Student: The target is a DUF4352 domain-containing protein from Eubacteriales: MLEKVGFELGEKKYVCISVRSTNGKPFDVTSAKYVLRNGEQEENLGTCEIMQKSDTETLLSALIQPMIKGGSYTLEFTYEIPPEILKHEVRIYVS

The starting nanobody, numbered sequentially, is: EVQLLESGGGLVQAGDSLRLSCAASGRTSSLRSMGWFRQAPGKEREFVAAINLRLGRPYYADSVKGRFTISRDNAKNTVYLQMNSLKPEDTAIYYCAALKVWASNIARWLENVDYWGQGTQVTVSS

In silico complex, binder last:
Amino acid sequence: MLEKVGFELGEKKYVCISVRSTNGKPFDVTSAKYVLRNGEQEENLGTCEIMQKSDTETLLSALIQPMIKGGSYTLEFTYEIPPEILKHEVRIYVS
Amino acid sequence: EVQLLESGGGLVQAGDSLRLSCAASGRTSSLRSMGWFRQAPGKEREFVAAINLRLGRPYYADSVKGRFTISRDNAKNTVYLQMNSLKPEDTAIYYCAALKVWASNIARWLENVDYWGQGTQVTVSS
Repeated sequence: MLEKVGFELGEKKYVCISVRSTNGKPFDVTSAKYVLRNGEQEENLGTCEIMQKSDTETLLSALIQPMIKGGSYTLEFTYEIPPEILKHEVRIYVS
Repeated sequence: EVQLLESGGGLVQAGDSLRLSCAASGRTSSLRSMGWFRQAPGKEREFVAAINLRLGRPYYADSVKGRFTISRDNAKNTVYLQMNSLKPEDTAIYYCAALKVWASNIARWLENVDYWGQGTQVTVSS
């Protein structure tokens, strides 16, 4: 439920996720990208905006405009905190 | 509170180099990035260069890339702008800027500047 974001068809807006340190240690996201899929089709992909809010919190933002009403949309974030490569998925619903 | 003090401006000829310095004092531990903006007479203030203070990762405006180098000395809370191959269009007041955030999109930097220096004049004659 909390990882579902609604769009009206034609909207272009940011979807943001917050990456936070679980052990209190500082971290840096060195790269971040996203893929917007409808089912198995990659509709859009690109580079996330990265905003380091503190030593322990970084926001990743993807600007998307889903083009198909309804659909089985997922938005997958892939980001690097070397040596780790991490992923997070958000469901998108277009009405 | 953070105070920023620029130095190193002046009058030079086209093709010359200058090095600007910006020393930060006060509550500098909250800073995540520092950089330089410039403003020519009658124009809006524009981004020149910035550096992520923790990672040392620099960013540059396209107009200065390859000619300017930003660097930091965290022990002195100071950033430097080495300006090489100066052109008359580089003439401007150069302002040191400090931010409590770091953003990968340079368009976010002007609206997120928390502290400004008083500026130092750079004049490049042809």

All structures and binding outcomes here are computed predictions, not measurements.

The first variant combines Ser33Ala in CDR1 with Arg108Leu in CDR3. Ser33 has no steady contact, while Arg108 hydrogen-bonds to target Tyr14 and forms a salt bridge with target Glu49. What affinity change is expected?

Tutor: A decrease, with no reliable pose. Leucine can make neither polar interaction, a plausible cause, though two residues change together.

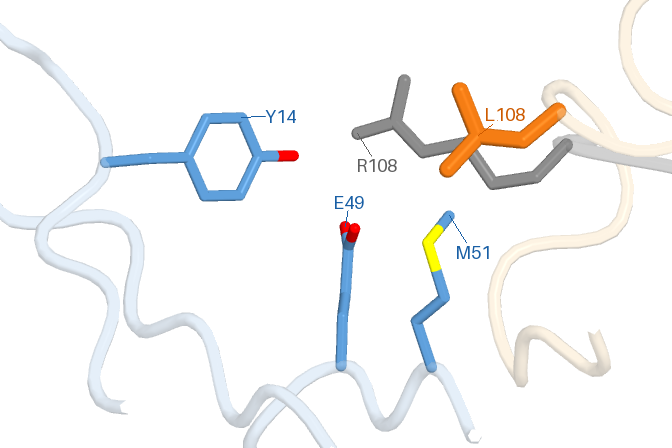
Arg108Leu near target Tyr14, Glu49 and Met51, with the old side chain gray, the new orange and target residues blue. Here and below, any dashes link polar atoms that lie close in one sampled model; the text follows the consensus of the predictions, so the two can differ.

Student: Arg54 in CDR2 rests against target Asp28 and pairs with its charge. Is binding worse or better with Arg54Gly?

Tutor: Worse, as modelled, and the pose is uncertain. Glycine probably costs both packing and charge pairing.

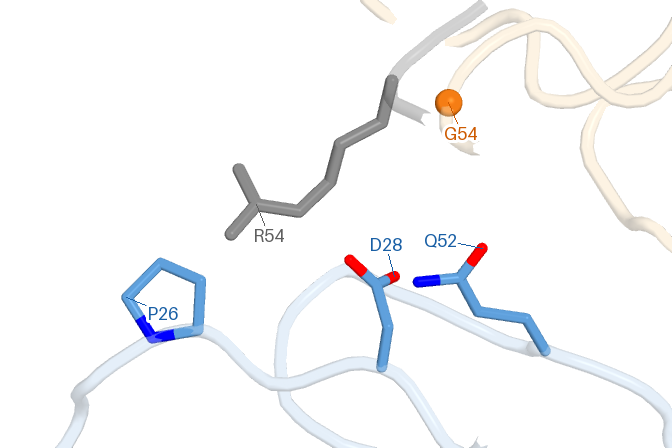
Arg54Gly near target Pro26, Asp28 and Gln52.

Student: Arg57 in CDR2 grazes target Thr30, and Ala103 in CDR3 brushes target Ile50 and Met51. Does Arg57Ser with Ala103Phe make the binder stick better?

Tutor: Yes, predicted binding improves greatly, making this the current lead. Phe103 and neighboring Val101 now lie against target Met51, while Ser57 has no lasting contact. Covering that hydrophobic side chain may explain the gain, though neither substitution is isolated.

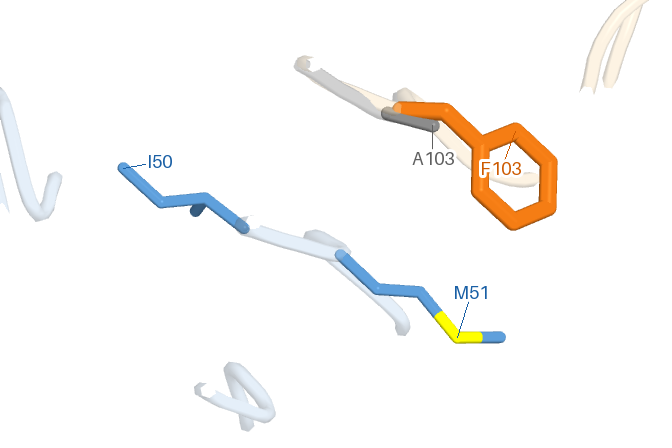
Ala103Phe beside target Ile50 and Met51.

Student: What is expected from Phe103Met, replacing the ring on target Met51?

Tutor: A decrease in predicted affinity. Methionine still contacts target Met51, but a flat, rigid ring may fit better than a flexible chain.

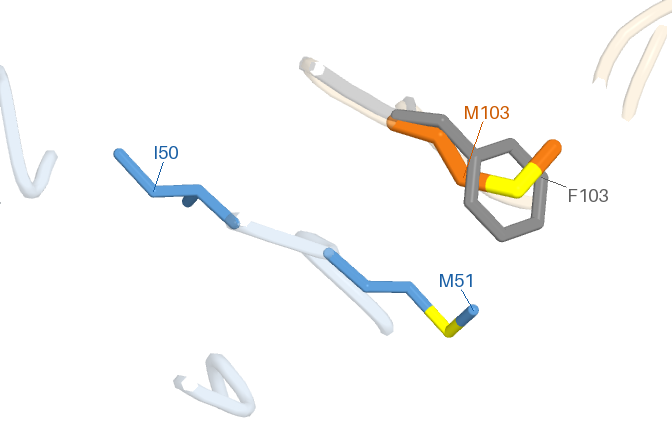
Phe103Met beside target Ile50 and Met51.

Student: Trp102 in CDR3 lies against target Ile50 and Gln52, with a backbone-to-backbone hydrogen bond to the latter. Arg108 holds target Tyr14 and Glu49. Is Trp102Arg with Arg108Thr worse or better?

Tutor: Far worse in the prediction, with no dependable pose. Losing the broad indole ring, the salt bridge, or both could be responsible.

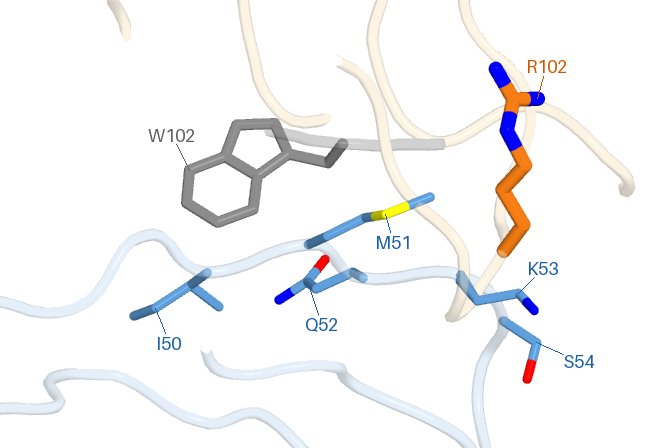
Trp102Arg, overlaid on the earlier design's pose, along target Ile50 to Ser54.

Student: Arg54 now touches target Pro26 as well as pairing with Asp28. Does Arg54Ile help the binder stick?

Tutor: No, modelled binding is much worse, and no convincing pose emerges. A hydrophobic side chain is probably a poor partner for that carboxylate.

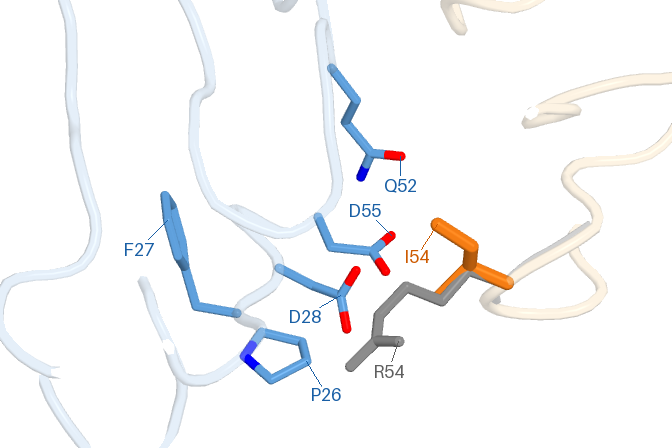
Arg54Ile, overlaid on the earlier design's pose, near target Pro26, Asp28 and Asp55.

Student: Ser104 in CDR3 nestles against target Ile50, hydrogen-bonding to its backbone through both main chain and side chain. How should affinity change with Ser104Asp?

Tutor: A large decrease is predicted, and the placement is unreliable. Aspartate cannot donate the hydroxyl's hydrogen bond, and target Glu49 may repel it.

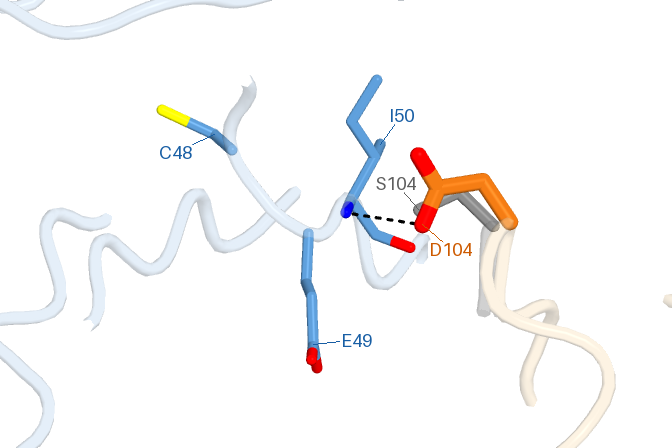
Ser104Asp near target Cys48, Glu49 and Ile50.

Student: Trp102 and Phe103 together cover target Ile50, Met51 and Gln52. Is Trp102Thr with Phe103Leu worse or better?

Tutor: Much worse by prediction, without a trustworthy pose. Two smaller side chains probably cover less of this strand, though their effects cannot be separated.

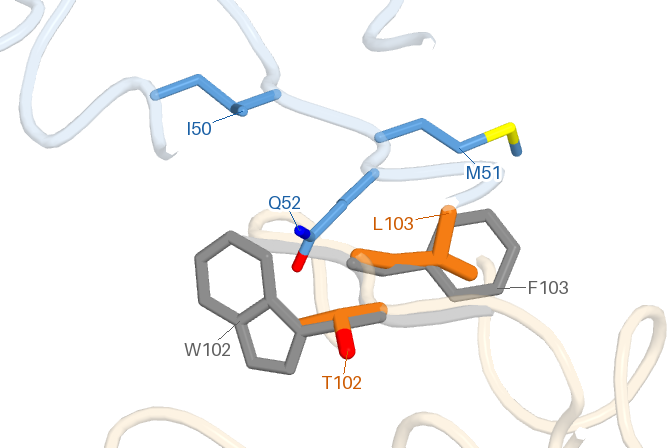
Trp102Thr and Phe103Leu beside target Ile50, Met51 and Gln52.

Student: Ser33 has no steady contact. Does Ser33Ala alone strengthen binding?

Tutor: Yes, predicted binding improves, and this becomes the current lead. Ala33 makes no steady contact either, but binder Arg32 now leans on target Gln52, so the effect may be indirect. This also points to Arg108Leu as the likelier problem in the first variant.

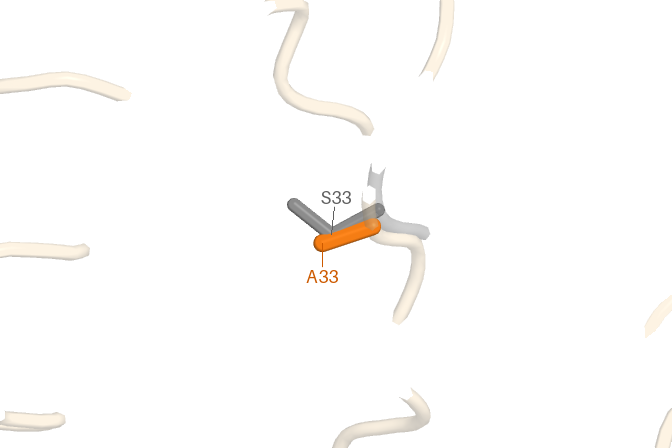
Ser33Ala, with no target residue close enough to draw.

Student: Arg54 pairs with target Asp28, and Phe103 sits on target Met51. What is expected of Arg54Tyr with Phe103Trp?

Tutor: A large drop in computed affinity, with an uncertain pose. Tyrosine lacks the charge and tryptophan may be too bulky; either could suffice.

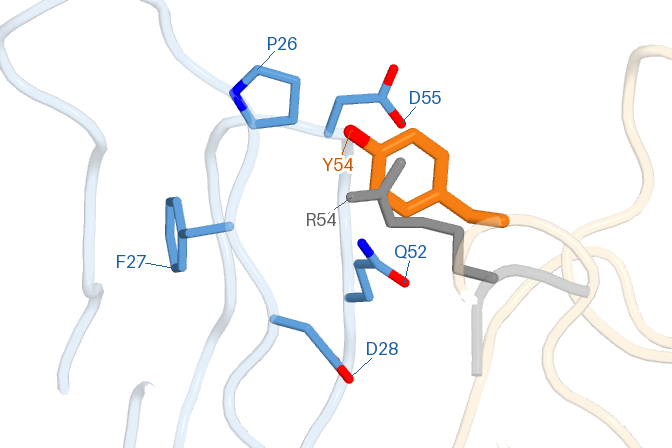
Arg54Tyr near target Pro26, Asp28 and Asp55.

Student: Leu55 in CDR2 touches target Asp28, and Arg108 bonds with target Tyr14 and Glu49. Is Leu55Ser with Arg108Lys worse or better?

Tutor: Worse, as modelled. Lys108 keeps the salt bridge but not the hydrogen bond, and Ser55 loses steady contact. Binder Asn52 gains a hydrogen bond to target Gln52, while Arg32 stops leaning on it. The lost contacts seem to outweigh the new one.

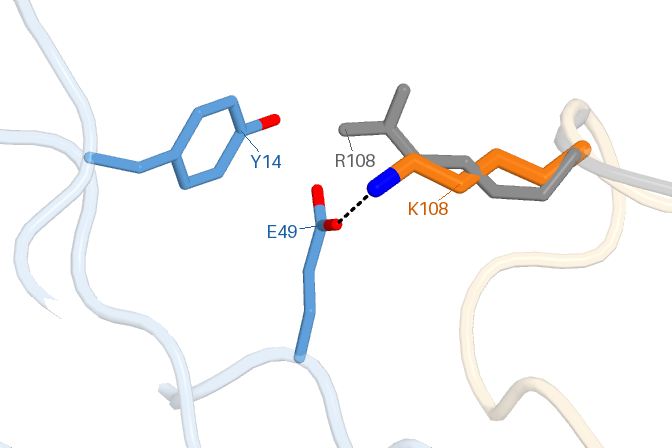
Arg108Lys near target Tyr14 and Glu49.

Student: Arg32 in CDR1 lies along target Gln52 and Ser54 and forms a salt bridge with target Asp55. Phe103 covers target Met51. Does Arg32Ala with Phe103Asn improve binding?

Tutor: No, predicted binding is far worse. Ala32 has no stable contact. Asn103 instead touches and hydrogen-bonds to target Glu49, where Arg108 also packs more closely. That apparently cannot replace a salt bridge and a hydrophobic contact.

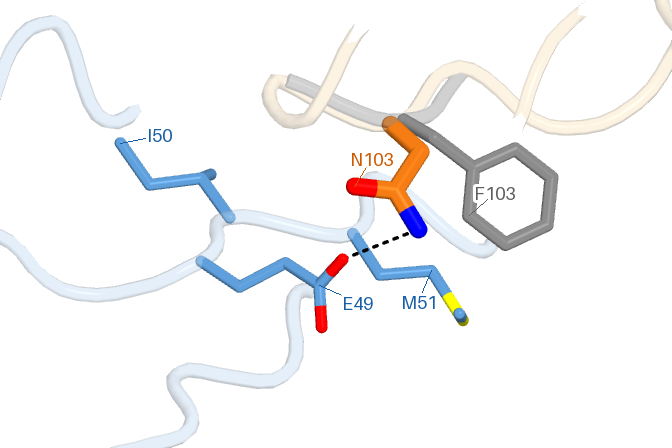
Phe103Asn near target Glu49, Ile50 and Met51.

Student: Phe103 sits on target Met51, and Asn105 in CDR3 touches and hydrogen-bonds to target Glu49. What is expected from Phe103Leu with Asn105Trp?

Tutor: A large decrease in modelled affinity, with no reliable placement. Tryptophan may crowd the target strand, but the loss of the Phe103 ring could also be responsible.

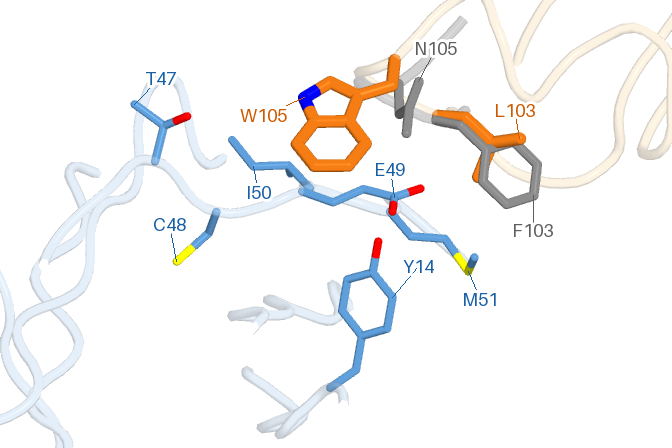
Asn105Trp and Phe103Leu near target Tyr14, Glu49 and Met51.

Student: Trp102 and Ser104 form backbone hydrogen bonds with target Gln52 and Ile50, respectively. Is Trp102Pro with Ser104His worse or better?

Tutor: Far worse in the prediction, and the pose is doubtful. Proline has no backbone NH and histidine is much bulkier than serine, so either might disrupt the pairing.

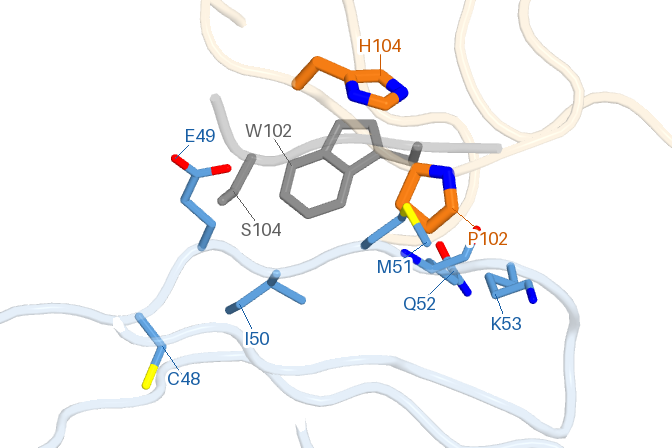
Ser104His and Trp102Pro, overlaid on the earlier design's pose, along target Cys48 to Lys53.

Student: Binder Asn52 in CDR2 only skims target Gln52, and Ile106 in CDR3 has no steady contact. Does Asn52Arg with Ile106Pro make the binder stick better?

Tutor: Yes, predicted binding improves greatly, giving a new current lead. Arg52 hydrogen-bonds to target Gln52 and the backbone of target Val29, and Leu55 now meets target Thr30. Asn105 loses its packing on target Glu49, and Arg108 its bond to target Tyr14. Arginine's reach may explain the gain, but Pro106, despite having no steady contact, could help by stiffening the loop.

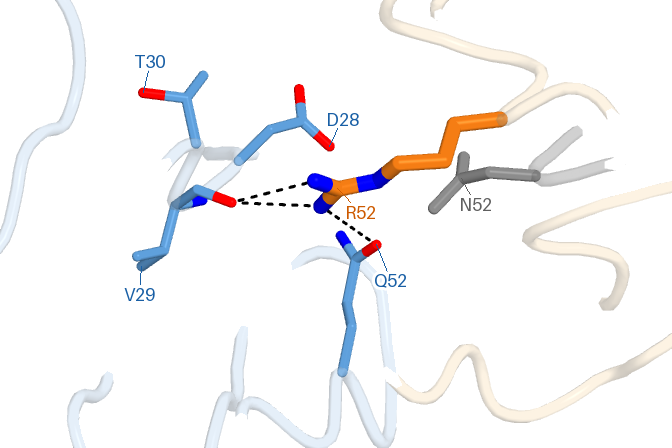
Asn52Arg near target Asp28, Val29, Thr30 and Gln52.

Student: Arg54 lies against target Pro26 and Asp28, keeping its salt bridge. What affinity change is expected for Arg54Thr?

Tutor: A decrease. Thr54 touches target Pro26 and Asp55 and hydrogen-bonds to target Gln52 and Asp55. Binder Arg52 takes over the Asp28 salt bridge, and Arg32 reaches target Lys53. However, Leu55 leaves target Thr30 and Val101 leaves target Lys53, so the rearrangement seems to compensate only partly.

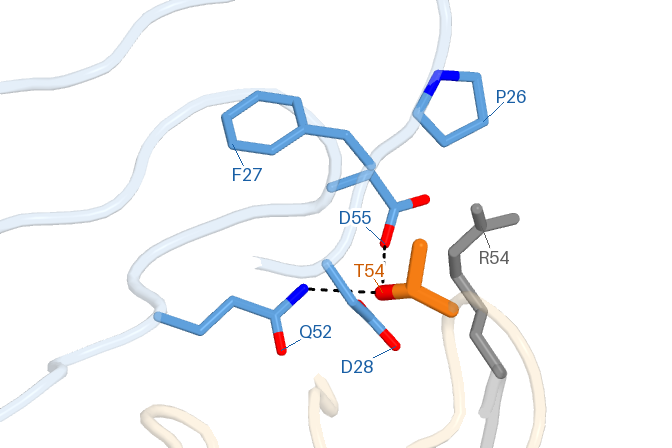
Arg54Thr near target Pro26, Asp28, Gln52 and Asp55.

Student: Which design is best overall?

Tutor: The one carrying Ser33Ala, Asn52Arg, Arg57Ser, Ala103Phe and Ile106Pro. It is predicted to bind far better than the start, with a confidently modelled interface: EVQLLESGGGLVQAGDSLRLSCAASGRTSSLRAMGWFRQAPGKEREFVAAIRLRLGSPYYADSVKGRFTISRDNAKNTVYLQMNSLKPEDTAIYYCAALKVWFSNPARWLENVDYWGQGTQVTVSS

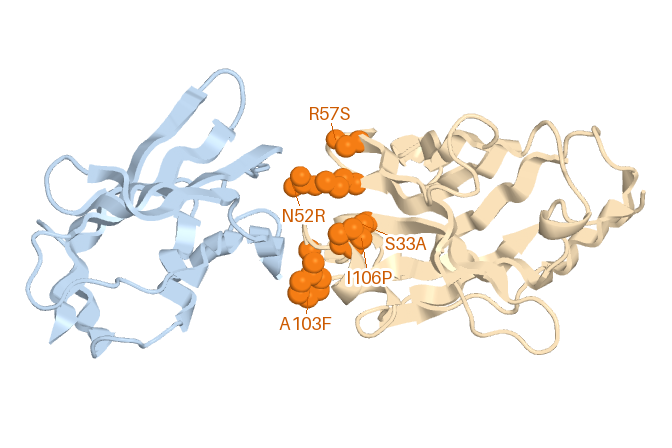
The final complex, target pale blue and binder pale orange, with side chains that differ from the start as orange spheres.

Student: What does this target want from a binder?

Tutor: The predictions favor a CDR3 lying along the target's Ile50 to Lys53 strand. Trp102 supplies a broad ring, small Ser104 a hydroxyl, and both make backbone hydrogen bonds, while Val101 and Phe103 cover target Met51.

Around that, they favor binder arginines at 32, 54 and 108, facing target Asp55, Asp28 and Glu49, and another at 52 reaching target Val29 and Gln52. Binder Leu55 adds packing, and alanine suits position 33.

They disfavor uncharged replacements for Arg54, aspartate at 104 and methionine at 103. Removing Trp102, Arg32 or Arg108, or enlarging Ser104 or Asn105, also looks risky, though that evidence comes from paired substitutions.